# Substitutions in a nanobody designed against a bacterial YCII-related protein

The starting design was a 112-residue nanobody (VHH), modelled against a bacterial YCII-related domain-containing protein. However plausible they look, the structures and binding effects described here were computed and not measured.

Target sequence: MWYLVLSRPLVAREQMMGSLDDHLAWMRSQHDASNVLFSGPTADHSMGIYVIRATSREEAQTVADSDPFHSLGFRNYEMLDWEVHQVMGAGPFSSGEMAFRREMAGGAVT

Starting nanobody: EVQLVESGGGLVQAGGSLRLSCVASGITISGSRTAWYRQPPGNERDWVATIFQGKTYYADSVKGRFTVSRDNAKNTLYLQMNSLEPEDTATYYCWDGREDIWGQGTLVTVSS

Computed backbone of the complex, before any changes:
């Protein structure tokens, strides 16, 4: 079960600079515990994005709420329940799922 | 209708005290991350204090002078402000993190 976190600032970047090391240490601990799969800012640095592995939305919210940027009021987040079907050409393709995909491709005629 | 309404702002002399209130309606704040922010005239919004899961957090500039609290029965967030300084002059806003909503703000002016 995957949960996509979209984290946005509530205050100017300068106010959160004193907590950056705490946030990075927190993120490292989440990766080490296998709670977070991917993390990083958008290229324009307008958002932080990370993917939480959890057994429920409540558990994922507990993880996201423990981020120092969120608990200290510097950022807020939106959370999406995310069904990950494919990863870099690898994914859970059942025989029925593959047959369905072939059917959809075969139906595309000009 | 979901709203947060701040009150208790006003004019106070340096060294004085004020207590701000934020009454929530249409939502229950007793499980939420709730917080106070302030916007000084002509400046960007600053974080002031947060209460969440029985813990309180404060910006360094207000630590020891301000106290955030919540009365869950009254669905109300409070900010007790002591030893006020002219630099505390701002519009103070209440915020709820679950619904991501803001109050309209209450003006605090601290005169020297």
């Amino acid at each position: 079960m995957w949960y996509l976190v979209l984290s946005r600032p509530l205050v100017a970047r300068e106010q959160m600079m004193g907590s950056l090391d705490d946030h990075l240490a927190w993120m490292r601990s989440q990766h080490d515990a296998s709670n977070v799969l991917f993390s990083g800012p958008t290229a324009d640095h307008s958002m932080g994005i990370y993917v939480i592995r959890a057994t429920s939305r409540e558990e994922a919210q507990t993880v996201a709420d423990s981020d120092p940027f969120h608990s200290l009021g510097f950022r807020n987040y939106e959370m999406l329940d995310w069904e990950v079907h494919q990863v870099m050409g690898a994914g859970p393709f059942s025989s029925g799922e593959m047959a369905f995909r072939r059917e959809m491709a075969g139906g595309a005629v000009t | 209708e979901v709203q947060l309404v701040e009150s208790g702002g006003g004019l106070v002399q340096a060294g004085g005290s004020l207590r701000l209130s934020c009454v929530a309606s249409g939502i229950t704040i007793s499980g939420s991350r709730t917080a106070w922010y302030r916007q000084p005239p002509g400046n960007e919004r600053d974080w002031v204090a947060t209460i969440f899961q029985g813990k309180t957090y404060y910006a360094d500039s207000v630590k020891g002078r301000f106290t955030v609290s919540r009365d869950n029965a009254k669905n109300t967030l409070y900010l007790q402000m002591n030893s006020l300084e002219p630099e505390d002059t701002a519009t103070y806003y209440c915020w709820d993190g679950r619904e991501d909503i803001w109050g309209q703000g209450t003006l605090v002016t601290v005169s020297s």

Residues are numbered sequentially along each chain, not by an antibody scheme.

The nanobody met the target with both its framework and its complementarity-determining regions (CDRs). In the framework, Y37 lay against target loop residues L10, V11 and G73, and W47 against L72, G73 and F74. Nanobody Y37, R45 and W47 hydrogen-bonded to the target backbone at G73, L10 and L72, respectively, and the W47 backbone bonded to target Q15.

From CDR1, R33 formed a salt bridge with target D65 and also reached H70, S71 and N76. In CDR2, F52 and Y57 rested on target helix residues D65 and L72, while CDR3 met target L10 and N76 through W95 and G97.

Each trial made one substitution in the nanobody and was compared with the parent sequence, meaning the best design up to that point.

## 1. W95F

The CDR3 tryptophan lying against target L10 and N76 was replaced with phenylalanine. This was predicted to be helpful, and W95F entered the parent sequence. F95 kept both contacts, and the backbone of nanobody R45 gained a hydrogen bond to target Q15. The smaller ring may have let the neighbouring framework settle more comfortably.

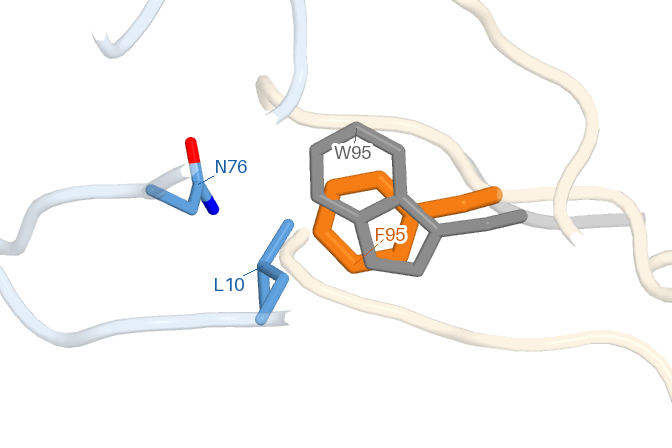
W95F beside target L10 and N76, with the old side chain in gray, the new one in orange and target residues in blue. The close-ups each come from a single predicted structure, whose polar contacts are dashed; some don't hold up in repeat predictions, and the text doesn't count them.

## 2. G97S

G97, in CDR3, hydrogen-bonded through its backbone to target strand residue N76. Changing it to serine was predicted to be harmless but no improvement, so glycine stayed. The backbone bond, which requires no particular side chain, survived, and nanobody E44 came into contact with target A12. There appeared to be room for a small side chain.

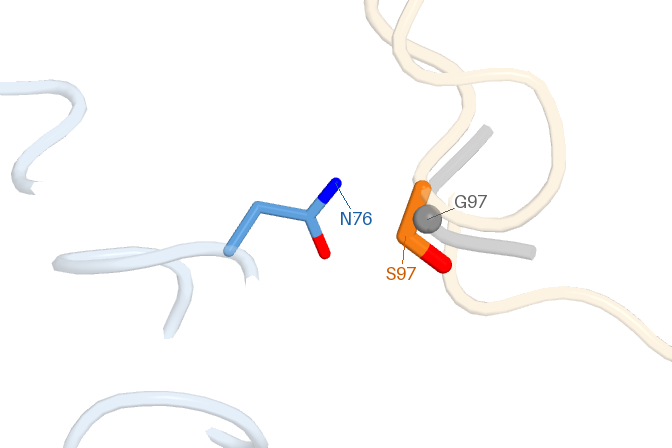
G97S beside target N76.

## 3. R33G

This substitution removed the CDR1 arginine that paired with target D65, lay against H70, and hydrogen-bonded to N76 and the H70 backbone. The loss was predicted to be very harmful, and the variant was dropped. It could not be placed reliably on the target, probably because glycine supplies neither the charge nor the reach to link those residues.

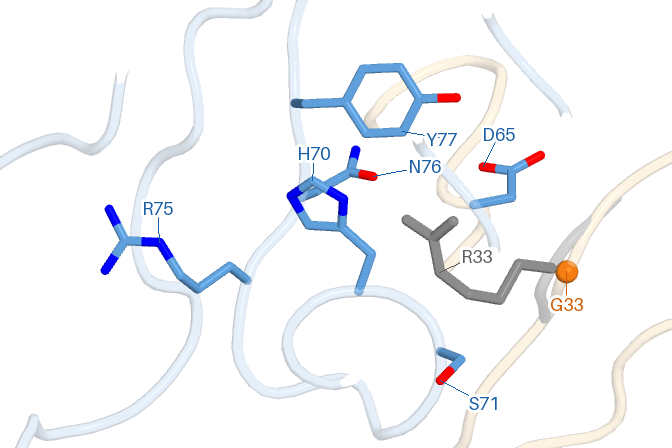
R33G laid onto the parent's pose, with target D65, H70 and N76 among the residues drawn.

## 4. D100N

CDR3 residue D100, a hydrogen-bond partner of target N76, became asparagine. The effect was predicted to be neutral, and the parent sequence was unchanged. N100 also bonded to N76, suggesting that this contact needed a polar group but not a negative charge.

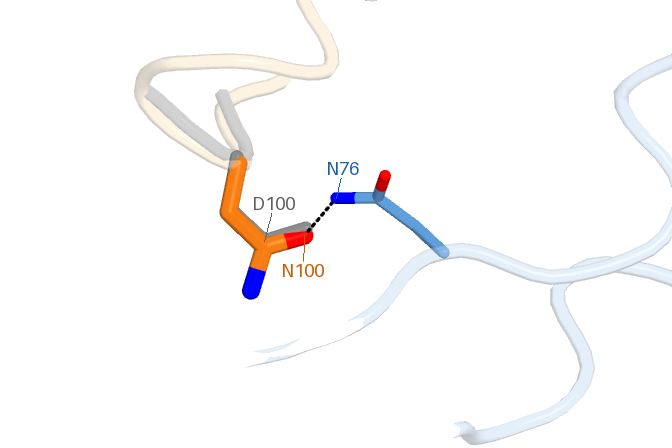
D100N next to target N76.

## 5. Y57S

Serine replaced the CDR2 tyrosine that rested on target L72. Despite the loss of the ring, the substitution was predicted to be harmless, though it was not adopted. S57 only grazed target S71 and L72, while nanobody R33 lost its hydrogen bond to target N76 and gained one to the D65 backbone. An aromatic ring seemed dispensable here.

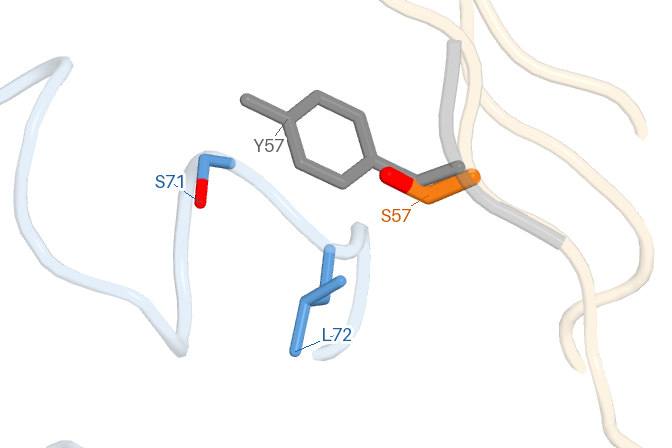
Y57S with target S71 and L72.

## 6. Y57D

The same tyrosine, still against target L72 in the parent sequence, was changed to aspartate. This was predicted to be strongly harmful and was discarded. D57 still touched L72, so the contacts did not explain the result. One possibility is that a short, negatively charged side chain is costly to shield from water beside a leucine.

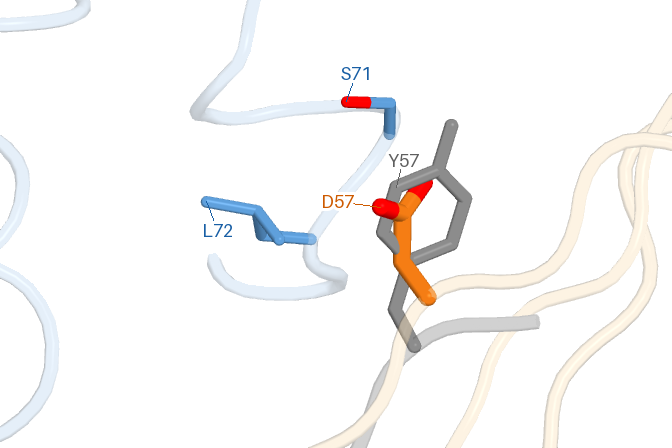
Y57D with target S71 and L72.

## 7. Y57K

Lysine next took the place of Y57 over target L72. It was predicted to make little difference, and tyrosine remained. K57 lay along target S71 and L72 and hydrogen-bonded to S71. Its long hydrocarbon stem could plausibly stand in for the ring while leaving the charged tip near water.

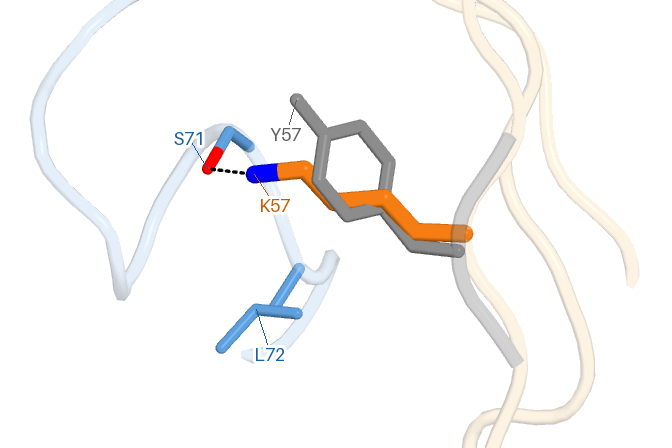
Y57K near target S71 and L72.

## 8. R33H

Histidine was substituted for R33, the partner of target D65, H70 and N76. The exchange was predicted to be highly harmful, and arginine was retained. No dependable binding arrangement emerged. Histidine can form hydrogen bonds, but it is shorter and mostly uncharged at neutral pH, so it probably could not reproduce the salt bridge.

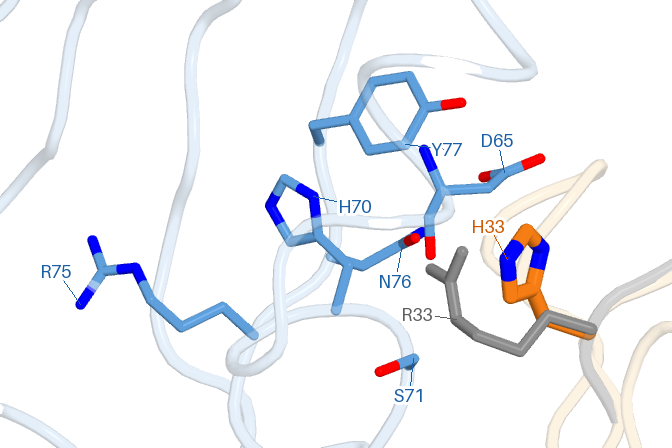
R33H superimposed on the parent's pose, near target D65, H70 and N76.

## 9. T50E

T50, in CDR2, made only glancing contact with target S71, L72 and G73. Its replacement by glutamate was predicted to be very harmful and was not carried forward. The variant's position on the target was left uncertain. Light contact need not mean spare room, and a longer, charged side chain may have been forced against the target's backbone carbonyls.

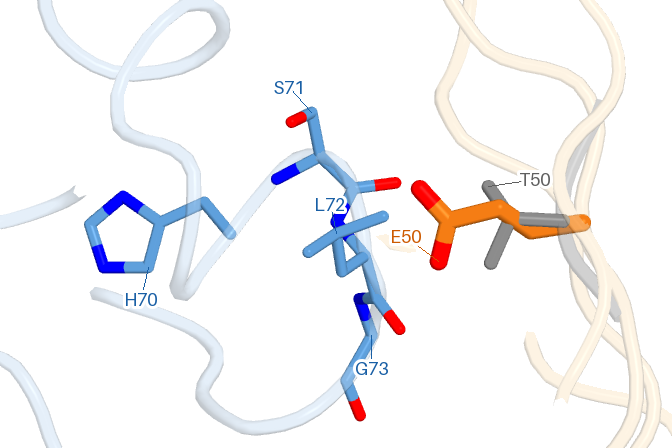
T50E laid onto the parent's pose, with target H70, S71, L72 and G73.

## 10. R33W

Tryptophan replaced the arginine linking target D65, H70 and N76. The variant was set aside because the change was predicted to be severely harmful. No convincing complex was obtained, which suggested that bulk could not make up for arginine's flexible reach and positively charged tip.

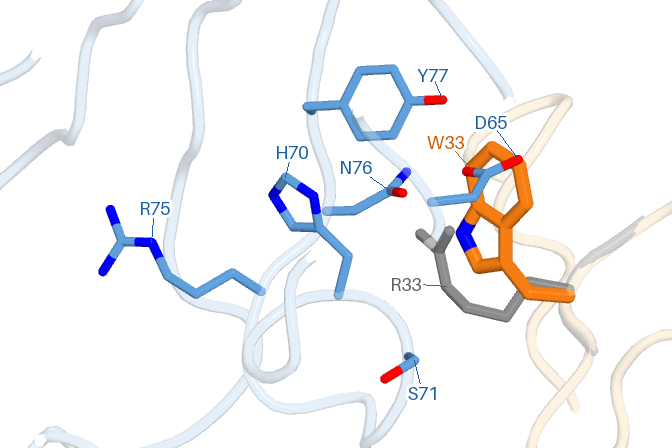
R33W overlaid on the parent's pose, near target D65, H70 and N76.

## 11. G97L

Leucine was introduced at G97, whose backbone bonded to target N76. This was predicted to be very harmful, and glycine was kept. L97 preserved the bond and added side-chain contact with N76, but nanobody R33 lost its hydrogen bond to that residue, and nanobody R45 and D46 lost theirs to target Q15. Unlike serine, leucine may have been large enough to displace other parts of the interface.

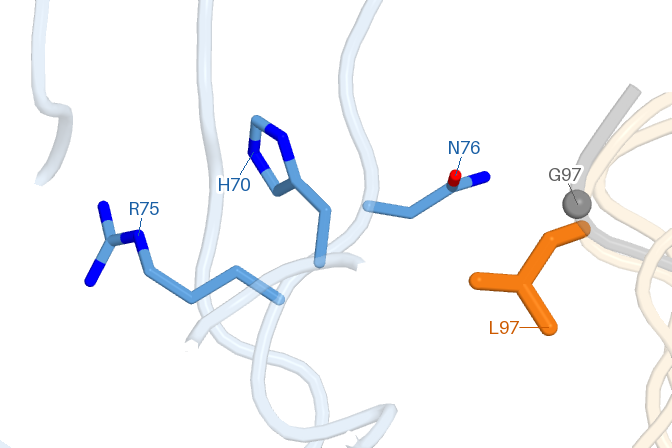
G97L with target H70, R75 and N76.

## 12. Y57R

Y57, the neighbour of target L72, was changed to arginine. Predicted to be harmless but without clear benefit, the substitution was not retained. R57 maintained the contact, and nanobody T50 gained a hydrogen bond to the L72 backbone. As with lysine, a long side chain with a positive tip appeared to be an adequate substitute for the ring.

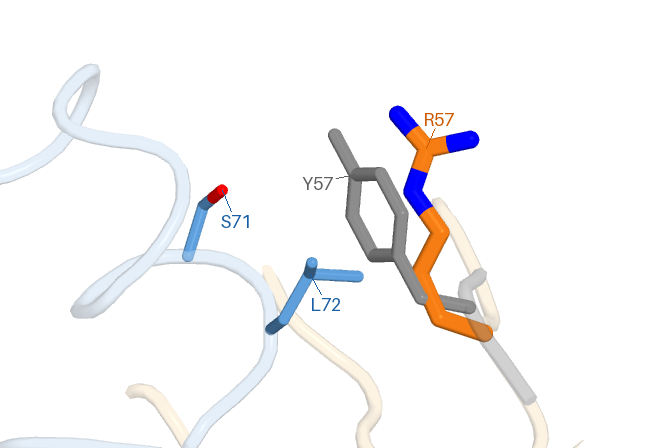
Y57R beside target S71 and L72.

## 13. F95R

Arginine replaced the phenylalanine seated against target L10 and N76. This was predicted to be strongly harmful, so F95 stayed. The variant had no trustworthy placement on the target. A likely reason is that a charged group was poorly accommodated where a nonpolar ring had covered the target's leucine.

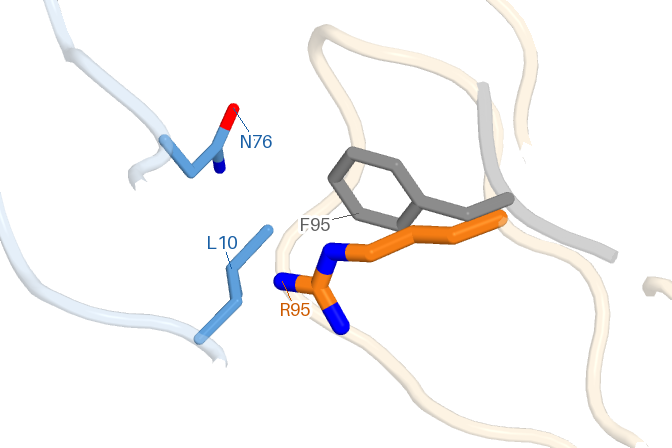
F95R with target L10 and N76.

## 14. R33Y

Tyrosine was tried in place of R33, which engaged target D65, H70 and N76. It too was predicted to be very harmful and was rejected, with no reliable bound structure. Since glycine, histidine, tryptophan and tyrosine all failed, the position seemed to depend on arginine's combination of length, charge and hydrogen-bond donors.

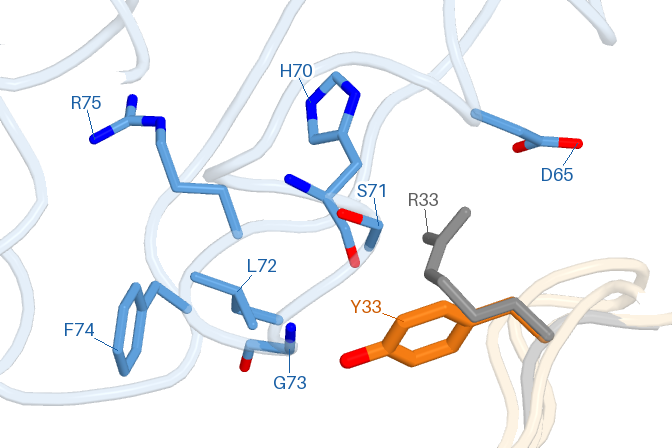
R33Y laid onto the parent's pose, with target D65 and the stretch from H70 to R75.

## 15. R98H

CDR3 residue R98, which only brushed target helix residues Q61 and D65, became histidine. The substitution was predicted to be helpful, making W95F+R98H the parent sequence. H98 settled against both residues and hydrogen-bonded to D65. In CDR2, F52 gained contact with target S71 and Q53 bonded to target T62, although framework W47 lost its bond to the target L72 backbone. The compact ring probably fitted the helix surface better than the long arginine, even though arginine's charge might seem the natural match for D65.

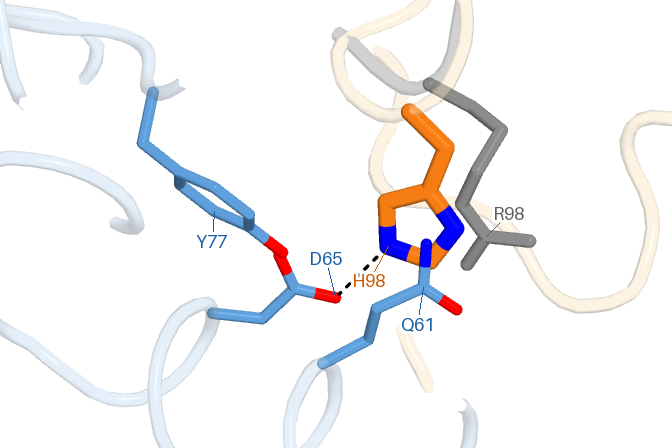
R98H with target Q61, D65 and Y77.

## 16. F52W

In the new parent sequence, CDR2 residue F52 lay across target D65, S66 and S71. Enlarging it to tryptophan was predicted to be neutral, and phenylalanine remained. W52 contacted target T62, D65 and S66 and hydrogen-bonded to D65. Nanobody D46 gained contact with target Q15 and W47 recovered its bond to the L72 backbone, but Q53 lost its bond to target T62. These gains and losses may have roughly cancelled.

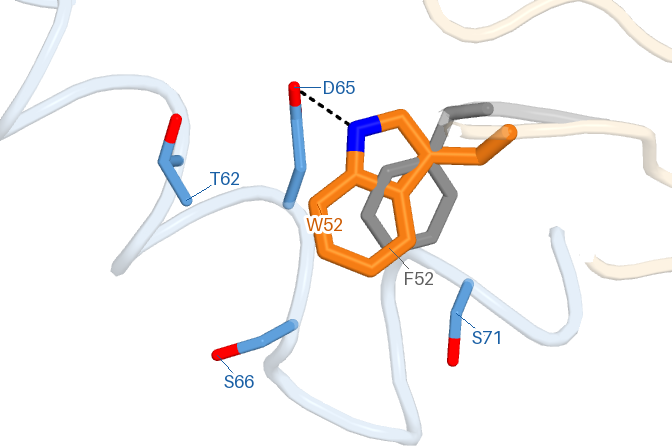
F52W with target T62, D65, S66 and S71.

## 17. F95W

This trial restored the original tryptophan against target L10 and N76, now with H98 present. The reversal was predicted to be very harmful and was not kept. W95 touched the same residues, but nanobody T50 lost its contact and hydrogen bond with target S71, and R33 lost its close fit against target D65 while gaining contact with S71. Nanobody W47 gained bonds to target Q15 and L72. The larger ring apparently shifted how the nanobody sat, in keeping with the preference for phenylalanine in trial 1.

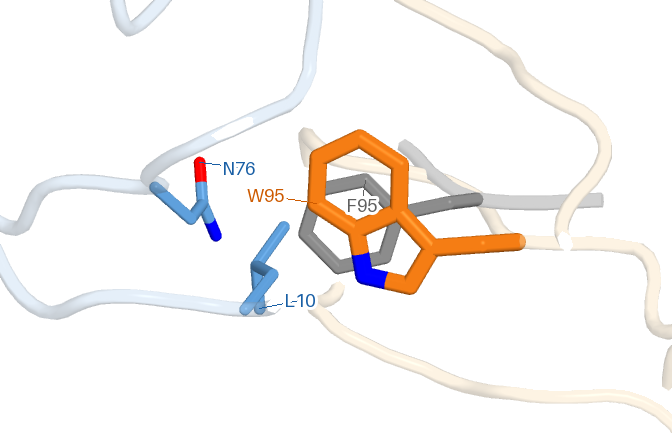
F95W beside target L10 and N76.

## 18. G97D

Aspartate was placed at G97, the backbone partner of target N76. The result was predicted to be highly harmful, leaving the parent sequence as it was. No bound arrangement could be assigned with confidence. Together with the serine and leucine results, this suggested a tight space that accepts only very small residues, with charge possibly adding to the penalty.

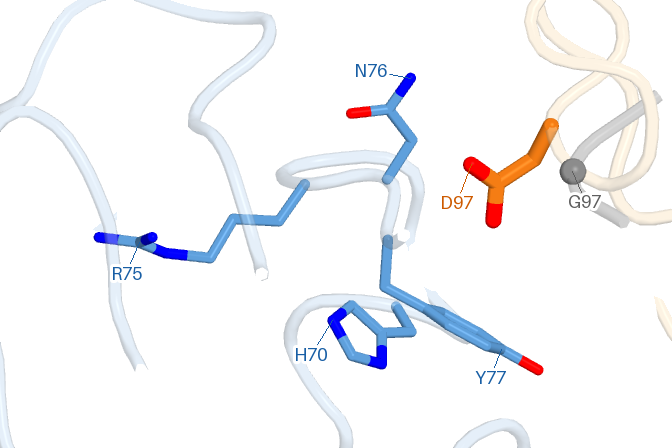
G97D with target H70, R75, N76 and Y77.

## 19. Y57G

Glycine replaced Y57, which by now rested on both target S71 and L72. This was predicted to be strongly harmful, and tyrosine was retained. G57 scarcely reached L72. Nanobody T50 lost its bond to the target S71 backbone, F52 lost contact with S71, and R33 fitted less closely against target D65, while framework D46 and W47 gained contacts around target Q15 and L72. Because serine had been tolerated, glycine's backbone flexibility may have mattered more than the missing ring, although serine was tested in an earlier parent sequence.

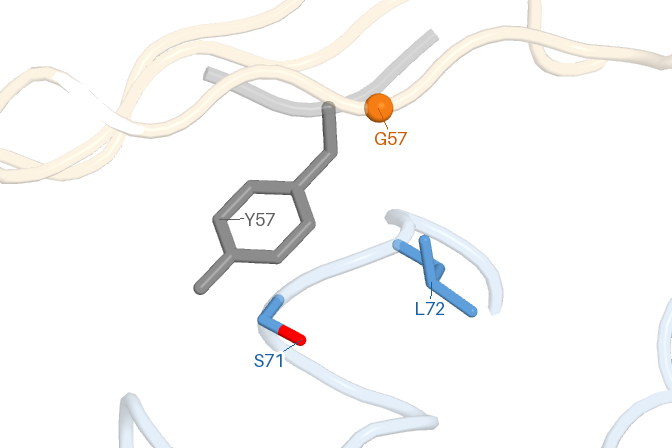
Y57G near target S71 and L72.

## The final design and what the predictions favor

The best design was W95F+R98H. It was predicted to be far better than the starting nanobody, and its interface was modelled with confidence.

Final nanobody: EVQLVESGGGLVQAGGSLRLSCVASGITISGSRTAWYRQPPGNERDWVATIFQGKTYYADSVKGRFTVSRDNAKNTLYLQMNSLEPEDTATYYCFDGHEDIWGQGTLVTVSS

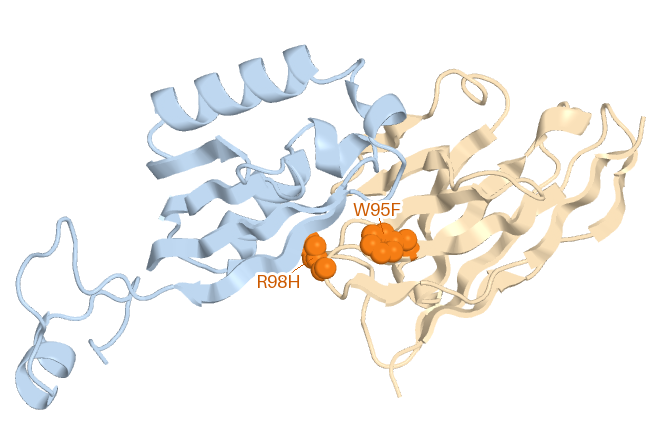
The final complex, with the target in pale blue, the nanobody in pale orange and the W95F+R98H side chains as orange spheres.

The predictions favor a binder that gives polar partners to target D65 and N76 while covering L10 and the L72 to F74 stretch with aromatic rings. The clearest requirement was arginine at nanobody position 33, linking target D65, H70 and N76. In CDR3, the preferred residues were phenylalanine at 95, glycine or serine at 97, and histidine at 98 against the target helix. Framework Y37, R45, D46, W47 and W102 completed the modelled interface, but they were never varied, so their importance was untested.

Other nanobody positions allowed some choice: phenylalanine or tryptophan at 52, aspartate or asparagine at 100, and tyrosine, serine, lysine or arginine at 57. The predictions argue against replacing R33, and against tryptophan or arginine at 95, leucine at 97 and glycine at 57. They also disfavor acidic side chains at 50, 57 and 97, where the binder passes close to target S71, L72 and N76.